A methionine on a loop of the target, a DUF7352 domain-containing protein, sits at the heart of this site, where both helices of an 86-residue minibinder meet it. All structures and binding effects here are computed, not measured.

Target: MSKILKHYIMPSADVQHIEVPIGSQLISVIEQRDCIVVYALVDDPDREKEKVPVMCVGTGWDIKVPDDHYILRLIGTVKVGELVWHVLELQDINELPF

Starting binder: GKFSMEVREGEDYIELRIGDKVFRIDKDASKEELEKYQKEASKAFQKFIEEVEEEGADEEYIVNLFRVFSRFMEEVTKLIQSKKNQ

Here is the predicted structure of the unmutated complex.
Amino acid sequence: MSKILKHYIMPSADVQHIEVPIGSQLISVIEQRDCIVVYALVDDPDREKEKVPVMCVGTGWDIKVPDDHYILRLIGTVKVGELVWHVLELQDINELPF
Amino acid sequence: GKFSMEVREGEDYIELRIGDKVFRIDKDASKEELEKYQKEASKAFQKFIEEVEEEGADEEYIVNLFRVFSRFMEEVTKLIQSKKNQ
């Protein structure tokens, strides 16, 4: 049975990781209590966890993606105070889905 | 303390204290220095939050740490955006 679970992340110039059960999808982002919250659609909460690389960057930042990663997709954009943050899911080149 | 985190701000500085580490930013620093400082603080916070989670801190405490750190990063970002290119 699927659930939507929340994960706090930080605004960061570096890659950070969200731990979710294998097969989960990062689906949205909002501001809550001055925090940036990512929601994941989790099909099986009892499955072993994987670490999903993400970046949370401000508008106008120089984005330096590690050589062994690429930007897979935008999860969402959120305003916190006067600043706008963009949450990007990355893909490790060594863990391609095909 | 070992798992404490605090942000202090004066007229000329912003200071982040993470455990036994102190990051003190001079508000007159260049854009490039401020950006470098953000990266270093982010790495320190990531190590710090991992240790706090391993020690079994409750969720409300962890959420508060994320809130405080996010506010620090917001203030430094505003400062960076106020700078001319250097």

That methionine is target M10, surrounded by binder F45 and Q46 on helix 1 and F69 on helix 2. Each step mutates the template, meaning the best binder so far.

The first step is F45->L/R71->L. F45 rests on target M10, and R71 forms a salt bridge with target D34. Calculations indicate that the pair is neutral toward complex formation, so the template stays. Leucine still covers the methionine, and binder S70 gains a hydrogen bond to the backbone of target D34, perhaps offsetting the lost bridge.

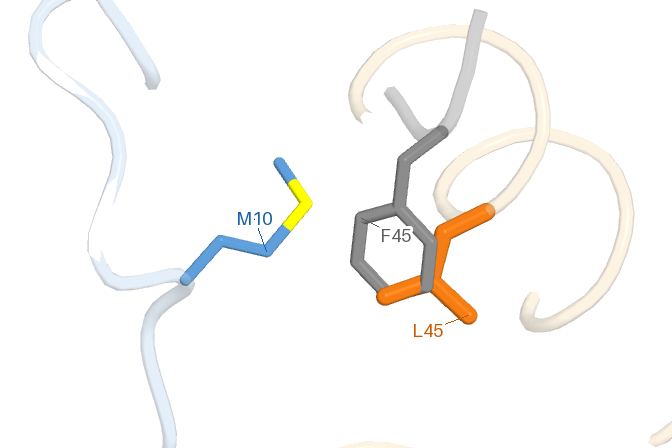
F45->L beside target M10, with the old side chain gray, the new one orange and target residues blue. Only one of the repeated predictions is pictured each time, with dashes for its possible hydrogen bonds; the text counts only contacts that most of the models share.

In Q46->K/E60->D/E74->T/Q81->H, the old residues respectively touch target M10, pair with R33, lean on L83, and graze T59 and L83. Predicted affinity is retained, and the template stands. D60 keeps the salt bridge and T74 the leucine contact. K46 loosens its hold while H81 reaches target W61, possibly an even trade.

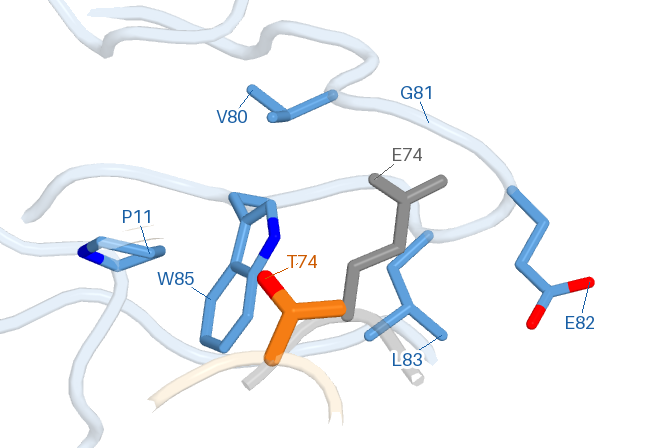
E74->T near target P11, E82 and L83.

Q46->Y/E60->K again changes the partners of target M10 and R33. This is likely a poorer binder than the template. No reliable complex emerges, but a lysine facing that arginine would plausibly turn attraction into repulsion.

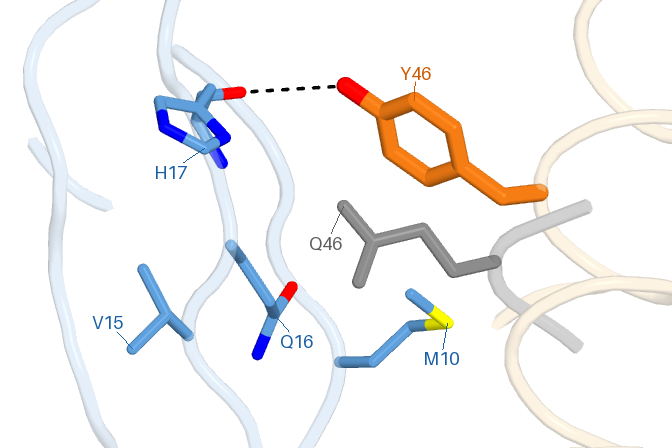
Q46->Y near target M10, V15 and Q16.

F69->H/M73->F/Q81->N alters helix 2 where it meets target M10, P11 and, faintly, T59 and L83. The modelled hit is comparable and is not kept. H69 stays on the methionine, and F73 extends to target S12, W61 and W85. Binder S70 and T77 lose contacts, which may cancel the gain.

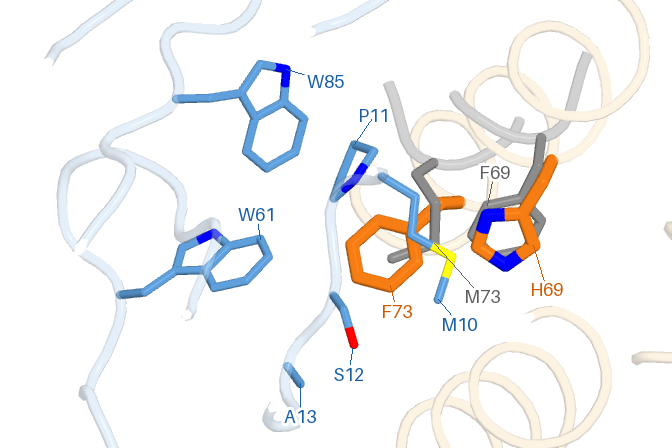
M73->F and F69->H near target M10, P11, W61 and W85.

R67->D/E74->P replaces residues lying against target D34 and L83. Calculations indicate that it disfavors complex formation. With no dependable pose, I can only infer why: aspartate would face another aspartate, and proline tends to break a helix.

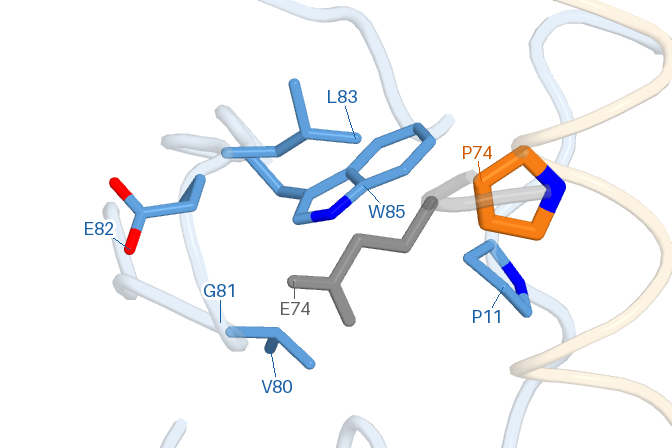
E74->P near target E82, L83 and W85.

Next is K43->R/S70->I. K43 on helix 1 only brushes target D14, and S70 on helix 2 sits against target P11. Predicted affinity improves greatly, and this becomes the template. R43 forms a salt bridge with target D14, as does binder K39, while I70 spans target P11, C35 and I36. Isoleucine probably fills a hydrophobic patch too large for serine, although neither mutation is tested alone.

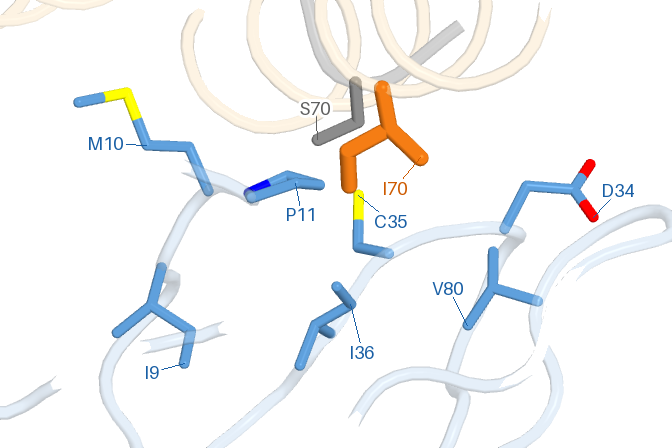
S70->I among target P11, C35 and I36.

In K39->N/N64->F/K78->L, the lysines pair with target D14 and E82 respectively, and N64 has no lasting partner. The result is likely a better binder, and all three mutations carry forward. L78 settles on target L83, N39 only skims target A13, and F64 makes no stable contact. Binder S42 also hydrogen bonds to target S12. The new packing and hydrogen bond may outweigh the lost salt bridges.

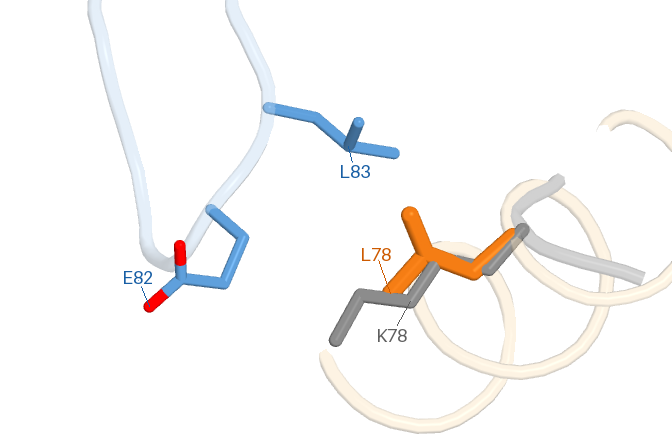
K78->L beside target E82 and L83.

E54->K/E74->T combines a position off the interface with E74, which now lies along target G81, E82 and L83 and hydrogen bonds to the E82 backbone. The predicted hit is comparable, leaving the template unchanged. T74 keeps only the leucine contact. Removing a negative charge beside target E82 may compensate for the missing hydrogen bond.

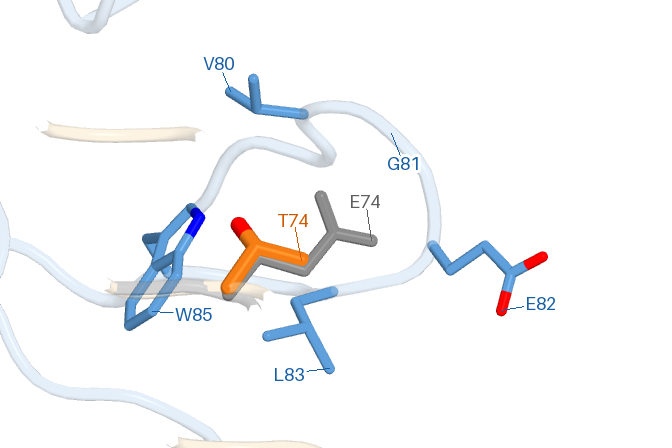
E74->T beside target G81, E82 and L83.

E60->T/F69->L/E74->D changes the partners of target R33, M10 and the G81 to L83 stretch. Calculations indicate that it strongly disfavors complex formation. T60 loses the salt bridge, L69 still touches the methionine, and D74 retains only target L83. The missing charge pair and the smaller cover over the methionine are both reasonable suspects.

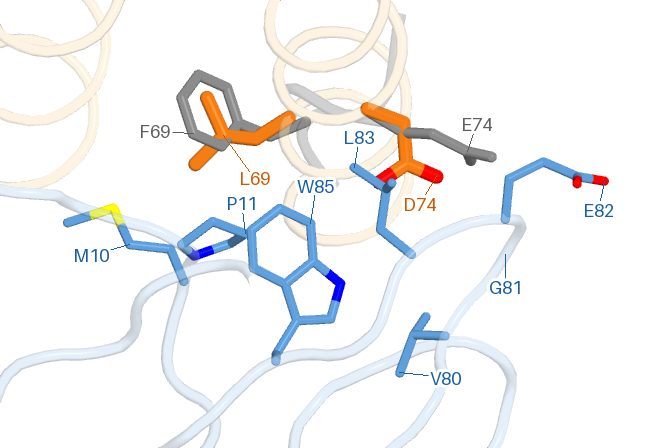
E74->D and F69->L near target M10, P11, E82 and L83.

E60->D/E74->T revisits the glutamates facing target R33 and G81 to L83. Computed affinity is retained, and the template stays. D60 preserves the salt bridge and T74 touches target L83. Position 60 therefore seems to tolerate a shorter side chain that remains acidic.

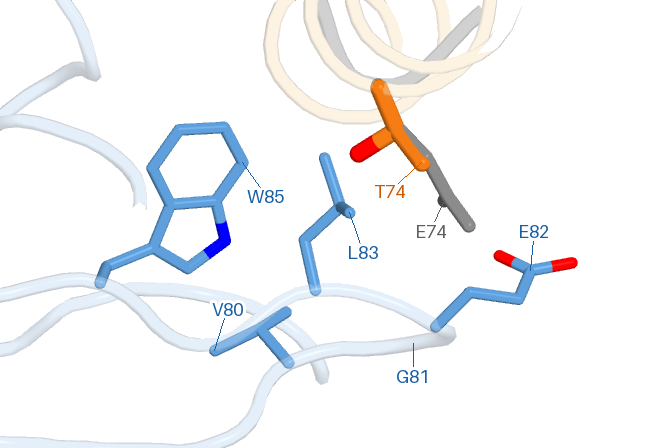
E74->T near target V80, L83 and W85.

I70->F/M73->W puts aromatics at two positions on target P11, with I70 also contacting target C35 and I36. This is likely a far poorer binder. F70 leaves those last two residues for target V80 and W85, while W73 adds target S12, W61 and W85. Since phenylalanine at 73 is tolerated in an earlier step, I suspect the loss of isoleucine's fit, or crowding between the two large rings.

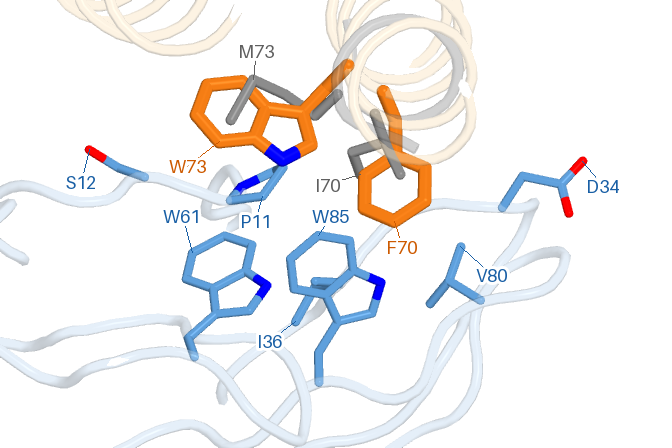
I70->F and M73->W near target P11, I36, W61 and W85.

In V63->E/E74->W/Q81->F, V63 rests on target Y8 and R33, E74 bonds to the target E82 backbone, and Q81 is marginal. The modelled hit is weaker than the template. E63 pairs with target R33, but binder E60 and R67 lose their salt bridges, so the new pair may simply displace existing ones. W74 gives up the backbone bond, and F81 reaches target G60.

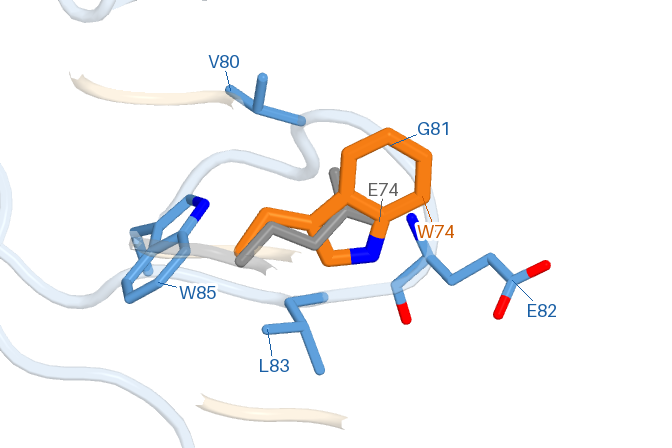
E74->W beside target G81, E82 and L83.

Then comes R43->P/E59->V/T77->L/L78->F. R43 pairs with target D14, E59 with target K6 while hydrogen bonding to Y8, and T77 and L78 together cover target W61 and L83. Calculations indicate that complex formation is strongly disfavored. No trustworthy pose results, but removing both charges and putting proline in helix 1 could each contribute.

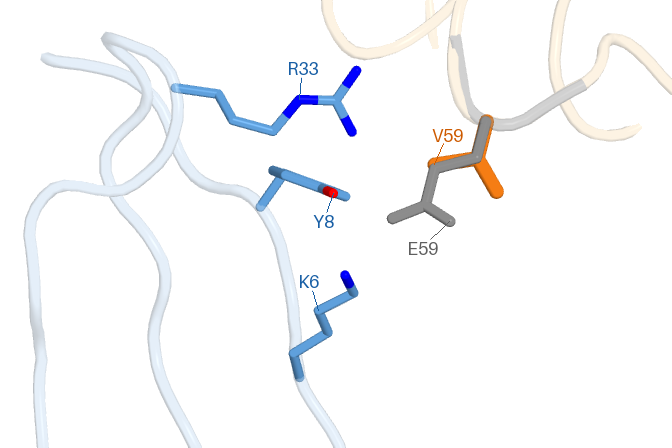
E59->V, overlaid on the template's pose, near target K6, Y8 and R33.

In N39->Y/Q46->L/L78->F/Q81->M, Q46 and L78 lie on target M10 and L83, while the other two hardly reach the target. Predicted affinity drops sharply. Y39 hydrogen bonds to target D14, and L46 and F78 keep their partners and add target Q16 and E82. Binder S42 loses its bond to target S12, but the contacts do not readily explain so large a fall.

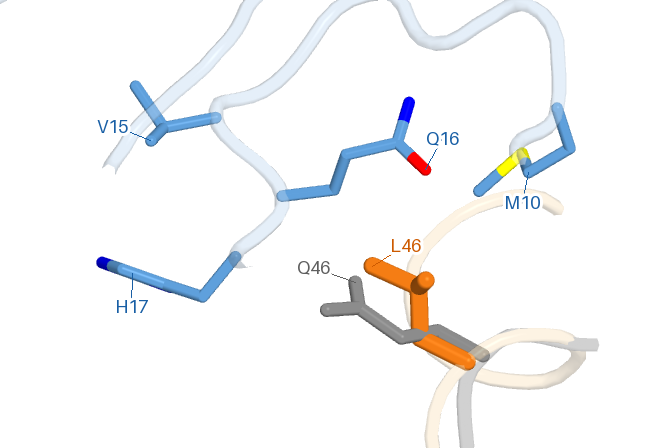
Q46->L near target M10, V15 and Q16.

N39->D/R43->N/E74->A/L78->F changes residues facing target A13, D14 and G81 to L83. It is likely a poorer binder. D39 brings a like charge near target D14, and N43 offers that residue a hydrogen bond in place of a salt bridge, probably a worse electrostatic match. A74 touches only target L83, while F78 meets target E82 and L83.

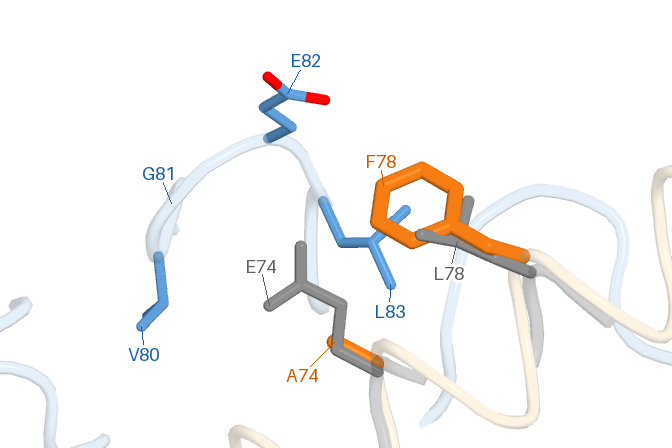
E74->A and L78->F beside target E82 and L83.

E15->Q/A44->V/K47->A/E75->L affects strand 2 and both helices, at positions with no persistent target contact. The predicted hit is stronger and becomes the template. The new residues do not engage the target either, though binder S42 gains contact with target M10 and V63 with target C35, as other contacts fade. An indirect effect on the binder's fold is possible, but the cause is unclear.

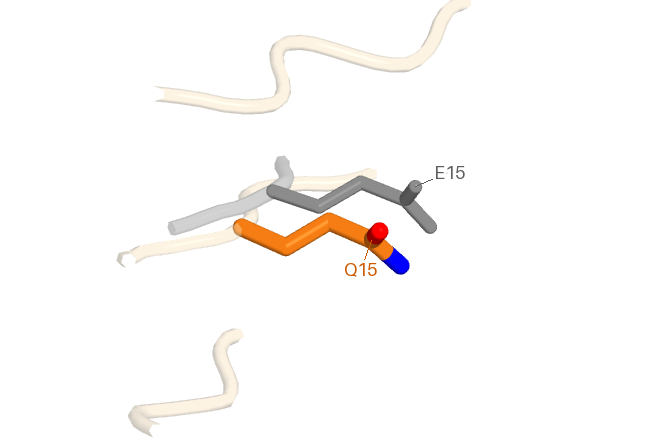
E15->Q, with no target residue close enough to draw.

In R43->K/I62->R/V63->G, R43 pairs with target D14, I62 grazes target Y8, and V63 nestles against target Y8, R33 and C35. Calculations indicate that this disfavors complex formation. All three replacements make only glancing contact, and binder E59 loses its hydrogen bond to target Y8. Lysine apparently cannot stand in for arginine here, and glycine may both leave a gap and loosen the helix.

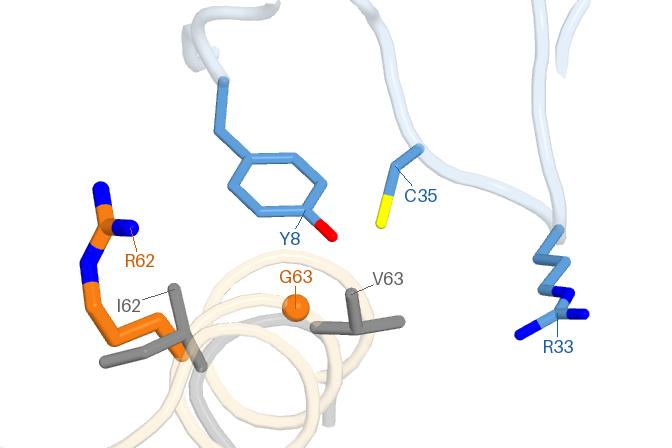
V63->G and I62->R near target Y8, R33 and C35.

The best design overall combines K43->R/S70->I, K39->N/N64->F/K78->L and E15->Q/A44->V/K47->A/E75->L. It is predicted to bind far better than the start, with a confidently modelled interface.

Final binder: GKFSMEVREGEDYIQLRIGDKVFRIDKDASKEELEKYQNEASRVFQAFIEEVEEEGADEEYIVFLFRVFIRFMELVTLLIQSKKNQ

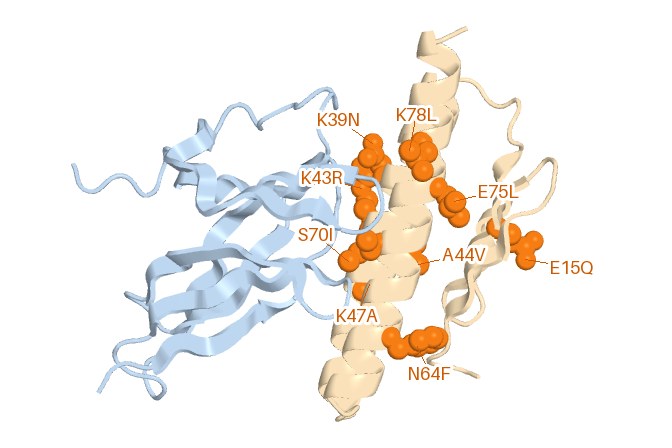
The final complex, with the target pale blue, the binder pale orange and side chains that differ from the start as orange spheres.

For this target, the predictions favor a closely fitted hydrophobic center. Binder F45, F66 and F69 surround target M10 with help from S42 and Q46. A branched aliphatic residue at 70 suits target P11, C35 and I36, with binder M73 alongside. Binder V63 covers target Y8, and T77 and L78 cover target L83.

Around that center, they favor complementary charges: arginine at 43 and 67 for target D14 and D34, and acids at 59 and 60 for target K6 and R33. Position 74 accepts glutamate or threonine. Designs fare worse with reversed charges at 60 or 67, proline or glycine in the helices, or large aromatics at both 70 and 73, though each of these warnings comes from mutations made in combination.